A helical minibinder against an AsnC family transcriptional regulator

The starting design is a 63-residue minibinder that lays two helices against a helix and a neighbouring strand of its target, an AsnC family transcriptional regulator from the Bacteroidota/Chlorobiota group. Every structure and every verdict on binding here is computed, not measured.

Target sequence: MSHLLDDTDLAILNHLQDNGRAQRNTIAELVNLSVPSVSERMKKLEERGLIEGYNAILNSKKFHFDITAFIFVQVDGSENYRDFVDKAIVEPEVLECHSITGDGSHFLKVRTKNTGSFESLLSRIQAWEGVSKTRSNLVLSSFKETRKLPVEHAVELIKS

Starting design: MNFEMLLNMAENLEKISENLSEVAEEMAEKGAPEGDVEYFREHSDIYGEMSEQYVKAAEKALQ

Here is the predicted structure of the unmutated complex.
Amino acid sequence: MSHLLDDTDLAILNHLQDNGRAQRNTIAELVNLSVPSVSERMKKLEERGLIEGYNAILNSKKFHFDITAFIFVQVDGSENYRDFVDKAIVEPEVLECHSITGDGSHFLKVRTKNTGSFESLLSRIQAWEGVSKTRSNLVLSSFKETRKLPVEHAVELIKS
Amino acid sequence: MNFEMLLNMAENLEKISENLSEVAEEMAEKGAPEGDVEYFREHSDIYGEMSEQYVKAAEKALQ
């Protein structure tokens, strides 16, 4: 990395985190730059890996994904961890898979259509090799889900 | 699925059932809409019934 982020980069990043479909001309007006200059900055942010990608966010309720749950999983034997993670990665109802500290070895966020599909998913996870115990917590209400990062600390210290 | 895994499924589902029942009764005590209370009561019953199916399966796995 040859440069830290400046205030213009932060404005671009924050705007894109709020509106991933923002037009280049809208961003150019926001930061008082030409469209080609905004495009070059965005390209560099992408090439540096600071922007990993752009995704649509779907309305899970309108698609009838009515169950959200967190599953704490104990996988016995570290030799089983890779296979567990590989299975979790390809399971479409598993949205997040994490290795964690504490009670259990892994932590899953899942979203399923209904109680029957949740039971089926849980039964499949319990059958994966090395899984000795699971414990589930259903989400009653979701008040905040975001991928937005507060990145103001990344600006260069030379301000003014 | 072996005996221990069937019992773990039963325990997991029973705890979900118990937690949903507790939520439903707290909501009822606080005057929440009847439909919301009934939603959690119905789901508590569903998970409780699933749990009982796994208990029965675990009993059969023993002999």

On binder helix 1, M5, N8 and M9 gather around target Q126, and N12 hydrogen-bonds to the target strand at T134 and S136. Further along, I16, L20 and V23 cover a nonpolar stretch formed by target F118, L138 and L140. From helix 2, Y47 joins that cluster, H43 and M50 rest on target T115, and Y54 hydrogen-bonds to target E119.

Each variant is made from, and compared with, the best design so far, called the reference. Mutations are always in the binder, and residues numbered above 63 belong to the target.

Variant 1. M9G/I16Y changes two helix 1 residues: M9 lies against target L122, S123 and Q126, and I16 against F118 and L138. The pair is predicted to render the binder far less potent at binding the target. No reliable placement emerges. Glycine removes a side chain and tends to loosen a helix, while tyrosine may crowd the nonpolar patch, so either could be responsible.

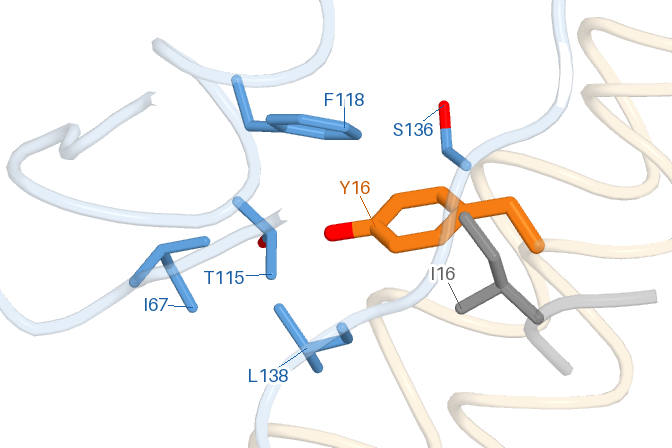
I16Y beside target I67, T115, F118, S136 and L138, with the old side chain gray, the new one orange and target residues blue, as in all close-ups. In every panel, a dashed line is a polar contact in that particular model; a bond that most other predictions lack is treated as absent in the text.

Variant 2. M1D/M9Q replaces M1, a loop residue that grazes target S123 and Q126, and M9, which sits on those two and L122. The model expects binding to fall sharply and cannot settle on a bound arrangement. Putting a polar amide against target L122 is a plausible cause, though the new charge at position 1 is not tested separately.

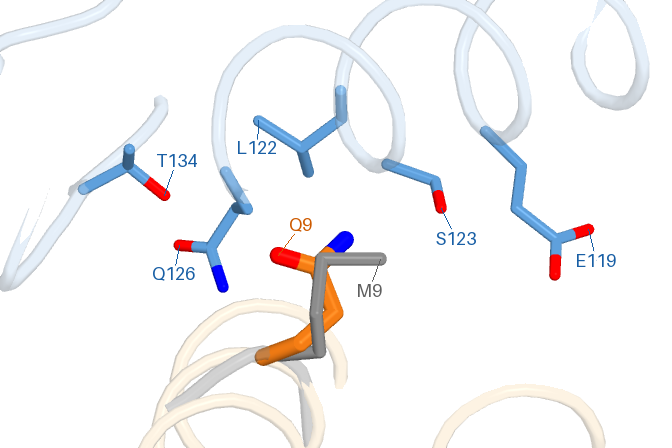
M9Q, overlaid on the reference pose, near target E119, L122, S123, Q126 and T134.

Variant 3. N12L replaces the asparagine that hydrogen-bonds to the side chains and backbone of target T134 and S136 and leans on R135. Predicted binding suffers badly, and the binder has no dependable position on the target. Leucine is close to asparagine in size but its side chain cannot hydrogen-bond, which suggests that this site depends on polar pairing with the strand.

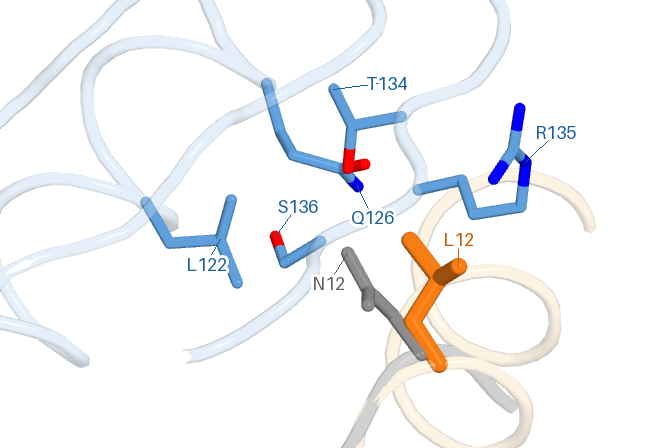
N12L, overlaid on the reference pose, among target L122, Q126, T134, R135 and S136.

Variant 4. M5R/I16E puts charges in place of M5, which contacts target Q126 through its side chain and a backbone hydrogen bond, and I16, which covers F118 and L138. In the prediction, this renders the binder much less potent, with no trustworthy complex. Burying a carboxylate against nonpolar side chains is probably costly, although the arginine may contribute too.

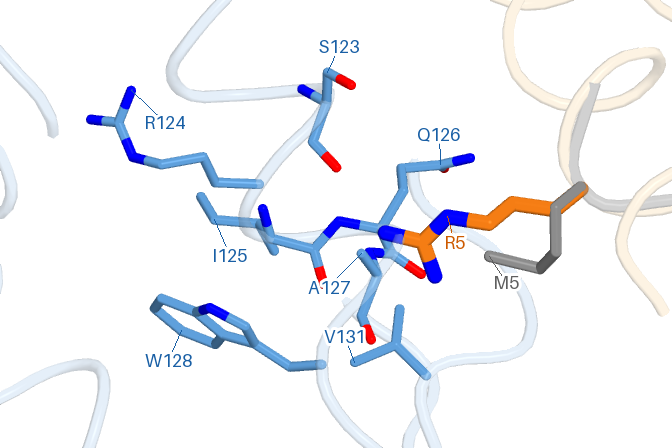
M5R, overlaid on the reference pose, near target S123, R124, I125, Q126, A127, W128 and V131.

Variant 5. Y47S exchanges the helix 2 tyrosine that spans target T115, F118 and L138. For this mutation, the model expects binding to fall. The new contacts are uncertain because the binder is not placed reliably. Serine keeps a hydroxyl but has none of the ring's reach, so it likely leaves the nonpolar patch partly uncovered.

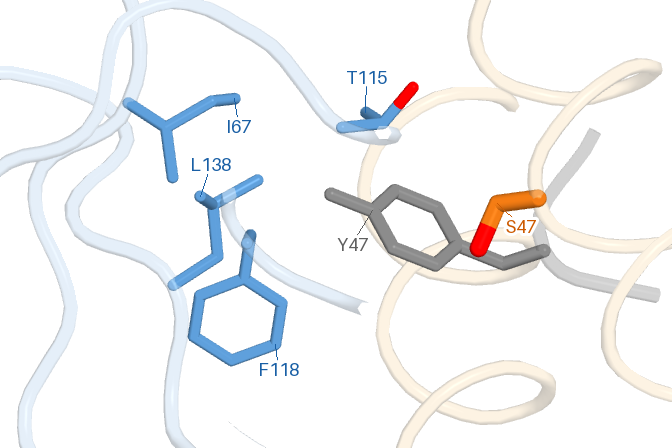
Y47S facing target I67, T115, F118 and L138.

Variant 6. N12H substitutes another polar side chain for the asparagine bonded to target T134 and S136. Computed binding suffers, and the model offers no firm arrangement to inspect. Histidine can donate and accept hydrogen bonds, but its bulkier ring presumably cannot present them where the strand's partners lie. Polarity alone seems insufficient here.

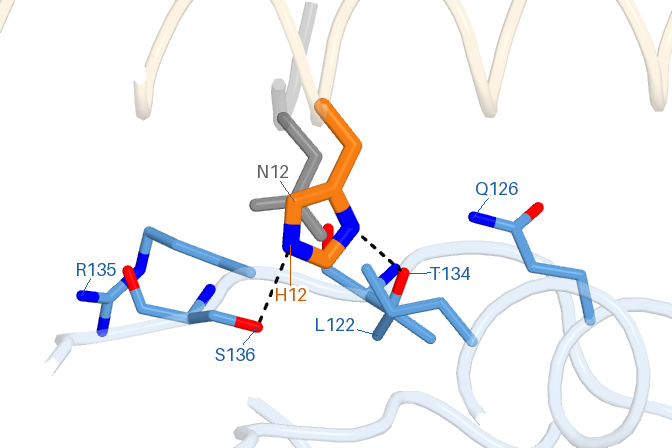
N12H beside target L122, Q126, T134, R135 and S136.

Variant 7. N8M/I16M alters N8, which hydrogen-bonds to target Q126 and touches K133, and I16, which rests on F118 and L138. Together they render the modelled binder far less potent, and its docking becomes uncertain. The cost may come from the lost amide at position 8, from trading a compact branched side chain for a flexible one at 16, or from both.

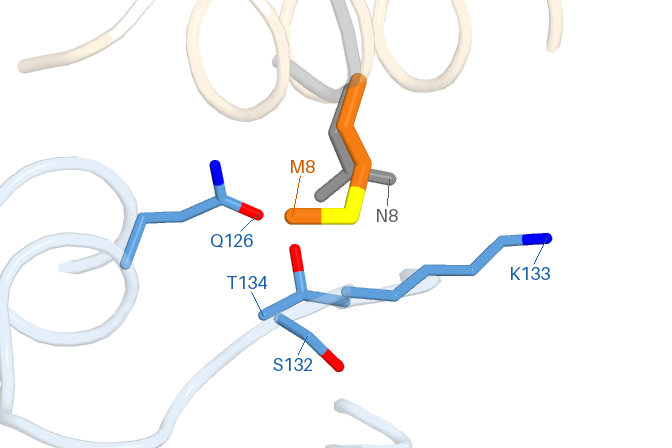
N8M, overlaid on the reference pose, near target Q126, S132, K133 and T134.

Variant 8. M50R/Y54R changes the helix 2 residues around target E119: M50 lies on it and on T115, while Y54 hydrogen-bonds to it. The model expects binding to fall steeply and finds no convincing fit. Arginines might seem natural partners for a glutamate, but any attraction apparently fails to offset the loss of the tyrosine's fit or the repulsion between charges one helical turn apart.

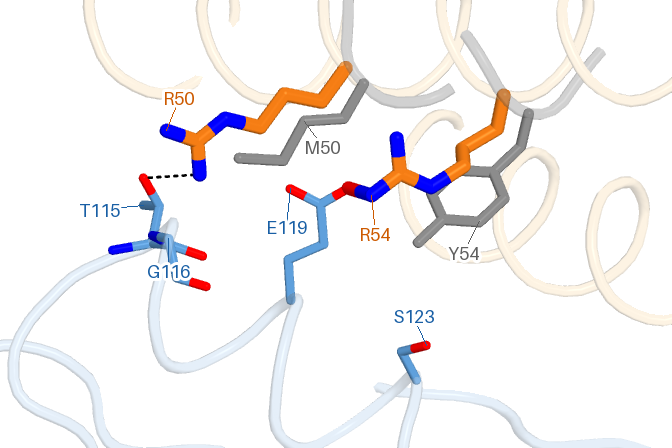
M50R/Y54R opposite target T115, G116, E119 and S123.

Variant 9. M1H/N8Y replaces M1, in light contact with target S123 and Q126, and N8, which bonds to Q126 and lies beside K133. Predicted binding suffers severely, with no well-defined complex. Losing the asparagine's hydrogen bond may play a part, but the old contacts do not explain so large a drop, and the two mutations cannot be separated.

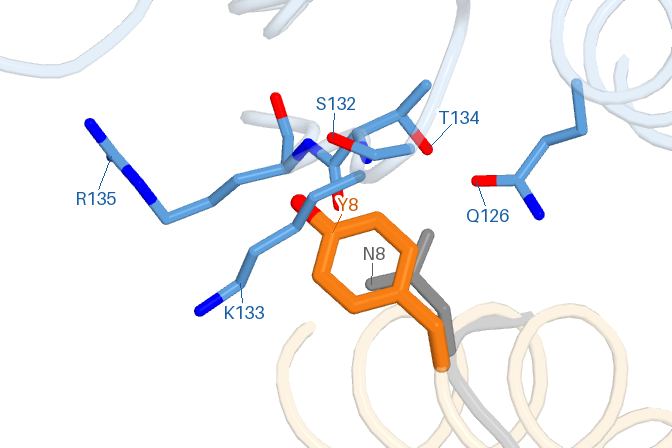
N8Y, overlaid on the reference pose, near target Q126, S132, K133, T134 and R135.

Variant 10. K15W changes a helix 1 lysine that has no consistent contact with the target. It is predicted to render the binder more potent, and this variant becomes the reference. W15 lies against target R135, probably giving the arginine a broad surface to rest on while removing a like charge from its vicinity. Nearby, M5 meets target A127 and gives up its backbone bond to Q126, N8 leaves K133, and N12 presses against T134 but loses its bond to that residue's backbone.

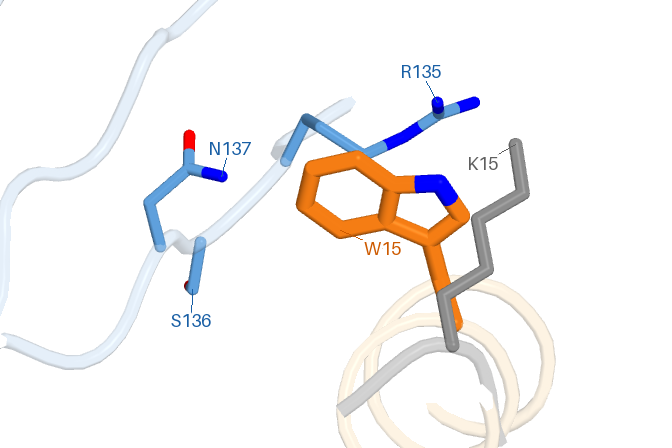
K15W beside target R135, S136 and N137.

Variant 11. N12D/W15D puts aspartates in place of N12, hydrogen-bonded to target T134 and S136, and W15, which rests on R135. For this pair, the model expects binding to rise, and both mutations pass into the reference. D12 keeps the strand hydrogen bonds and adds contact with target L122, whereas D15 only brushes R135 and S136. Aspartate preserves asparagine's shape, and negative charge near R135 may help, although no salt bridge appears and neither mutation is tested alone.

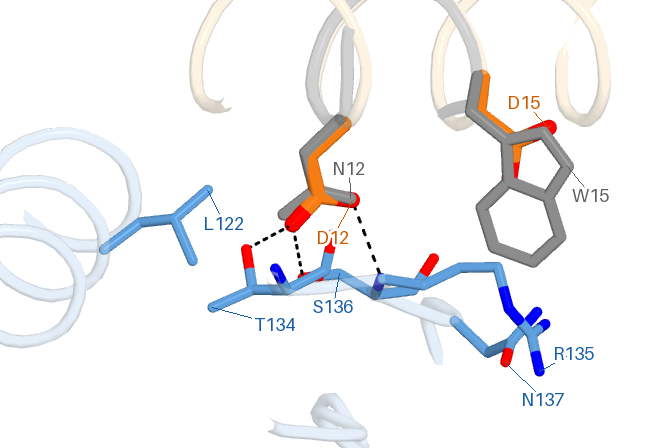
N12D/W15D along target L122, T134, R135, S136 and N137.

Variant 12. M5Q/Y47Q changes M5, now only skimming target Q126 and A127, and Y47, seated on T115, F118 and L138. Modelled binding suffers greatly. Q5 skims the same residues as before, but Q47 retains only a faint contact with T115, and binder L20 comes away from L138. The uncovering of the nonpolar patch points to position 47 as the likelier cause.

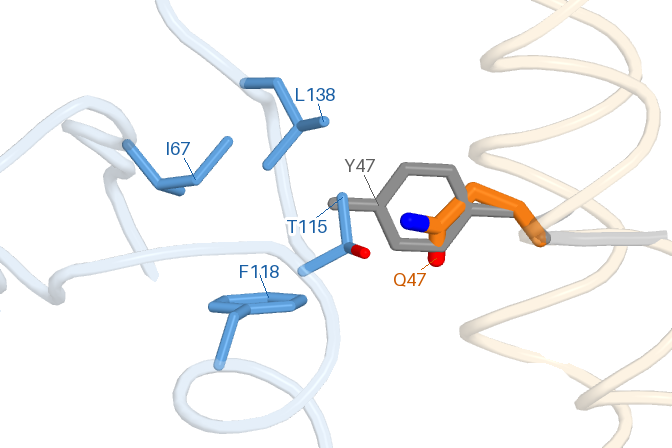
Y47Q facing target I67, T115, F118 and L138.

Variant 13. N8Y/Y54V replaces N8, which in this reference hydrogen-bonds to the backbone of target S132, and Y54, which lies on and bonds to E119. The pair is computed to render the binder far less potent, leaving its position unresolved. Valine is short, lacks a hydroxyl and is a modest helix former, so it probably cannot hold E119, though N8Y may share the blame.

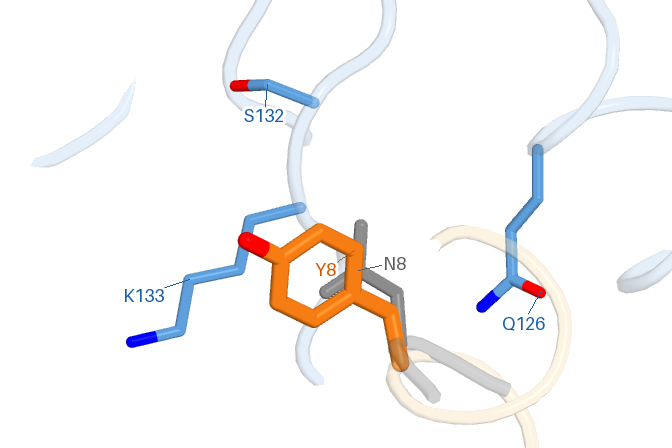
N8Y near target Q126, S132 and K133.

Variant 14. N8H/Y47I alters N8, bonded to the target S132 backbone, and Y47, which covers T115, F118 and L138. The model expects binding to fall. H8 preserves the backbone bond, but I47 reaches only T115, and binder L20 again loses L138. This suggests that being nonpolar is not enough at position 47, where the side chain must also extend to F118 and L138.

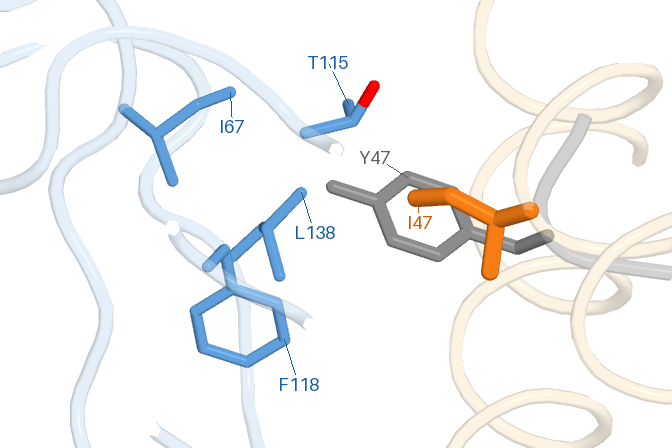
Y47I facing target I67, T115, F118 and L138.

Variant 15. D15W/F40W places tryptophans at D15, in marginal contact with target R135 and S136, and at F40 on helix 2, which rests on the target loop residue L140. Predicted binding improves, and this variant becomes the reference. W15 lies against R135 and hydrogen-bonds to N137 and the S136 backbone. W40 keeps the L140 contact, while binder L20 loses L138. The added contacts and variant 10 make W15 the likelier contributor, but a share for W40 cannot be excluded.

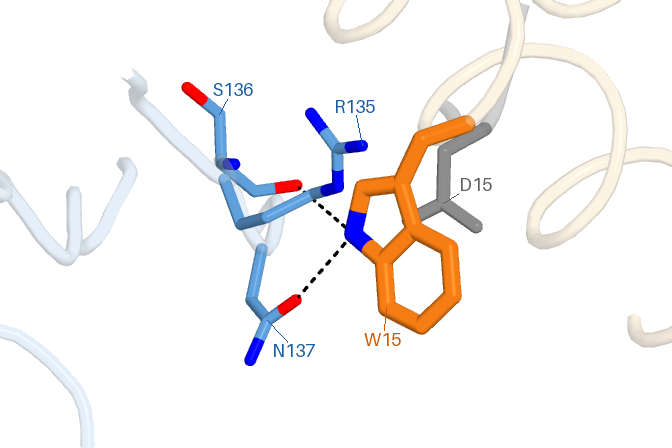
D15W beside target R135, S136 and N137.

Variant 16. N8Y/M50R changes N8, which bonds through its backbone to target Q126 and also to the backbone of S132, and M50, which lies on T115 and E119. By prediction, the binder is neither appreciably more nor less potent, so the reference stays. Y8 rests on S132 and K133 without the hydrogen bonds, and R50 forms a salt bridge with E119. Binder H43 takes over from I46 at T115. Gains and losses may cancel, and evidently neither mutation is always as damaging as its earlier pairings might suggest.

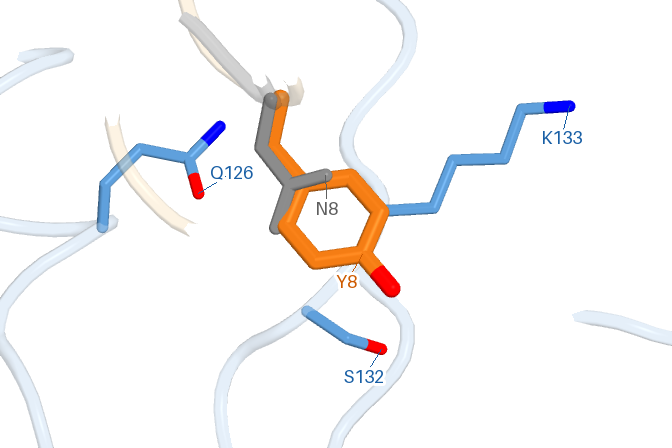
N8Y beside target Q126, S132 and K133.

Variant 17. N8V changes only the asparagine linked to target Q126 and the S132 backbone. For this mutation, the model expects binding to fall. V8 touches Q126, S132 and K133 but makes no hydrogen bond, and the backbone bond to Q126 shifts to binder M9. A small branched side chain probably offers too little surface to repay the lost S132 bond, and may suit the helix poorly.

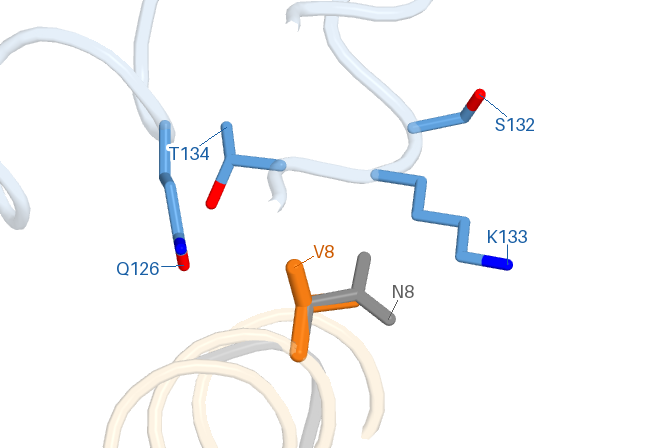
N8V near target Q126, S132, K133 and T134.

Variant 18. D12N/Y47Q replaces D12, which bonds to target T134 and S136 and touches L122 and R135, and Y47, which sits on T115, F118 and L138. Computed binding suffers heavily, and no credible complex results. Asparagine supports the strand bonds in earlier references, whereas Y47Q also features in the large drop of variant 12. Loss of the ring is therefore the stronger suspect, perhaps compounded by removing the charge at position 12.

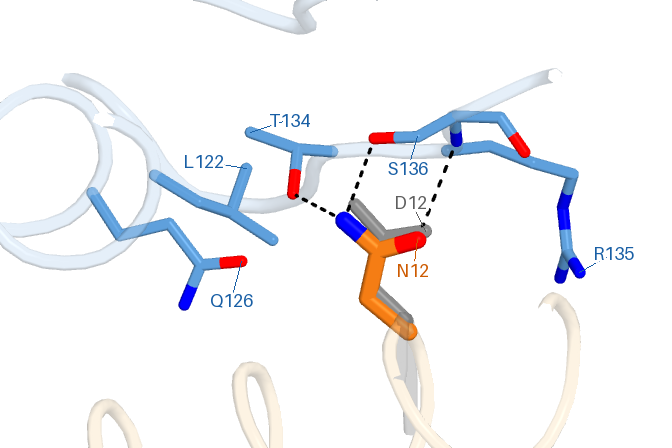
D12N among target L122, Q126, T134, R135 and S136.

Variant 19. I46V/M50Q changes two helix 2 residues that lie on target T115, with M50 also reaching E119. The pair is predicted to leave the binder about as potent as before, and it is not carried forward. V46 still meets T115, now joined by binder H43, and Q50 hydrogen-bonds to E119 and the T115 backbone. This part of the site appears to accept polar bonding in place of methionine's packing.

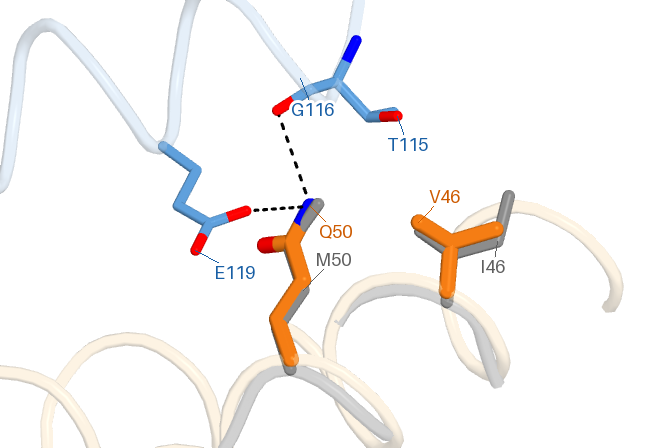
I46V/M50Q opposite target T115, G116 and E119.

The best design overall is variant 15, which carries N12D/K15W/F40W relative to the start. It is predicted to bind far better than the starting design, and its interface is modelled with confidence.

Final design: MNFEMLLNMAEDLEWISENLSEVAEEMAEKGAPEGDVEYWREHSDIYGEMSEQYVKAAEKALQ

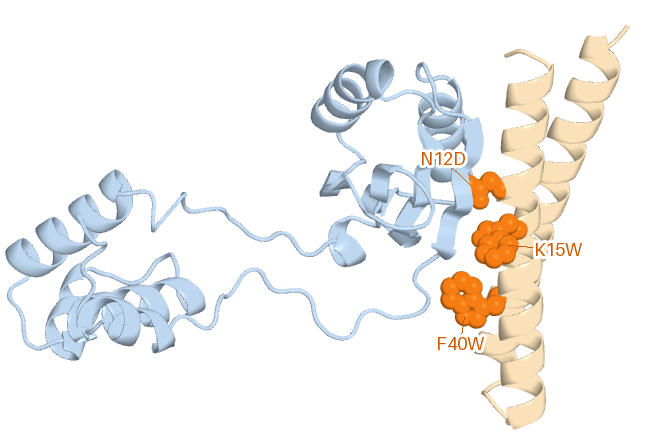
The whole final complex, with the target pale blue, the binder pale orange and the side chains of N12D/K15W/F40W as orange spheres.

The predictions favor a binder that pairs with the target strand while covering the nonpolar patch beside it. Position 12 needs a short hydrogen-bonding side chain for target T134 and S136, with aspartate in the best design and asparagine workable. Tryptophan at 15 adds a surface for target R135 and can bond to S136 and N137. Over target F118 and L138, the favored pair is I16 and Y47, with V23 and an aromatic residue at 40 extending the cover to L140. Along the target helix, the best designs keep M9 against L122 and Y54 against E119, although positions 9, 16 and 54 are changed only alongside other mutations.

The predictions allow more freedom at binder positions 46 and 50, where valine and a long polar partner for target E119, respectively, are tolerated in combination. Asparagine is the safest choice at 8, where valine loses ground and tyrosine gives mixed results. They disfavor leucine or histidine at 12 and every replacement tried for the ring at 47. On the evidence of paired mutations, they also argue against glycine or glutamine at 9, a charged, bulkier or more flexible residue at 16, and giving up the tyrosine at 54.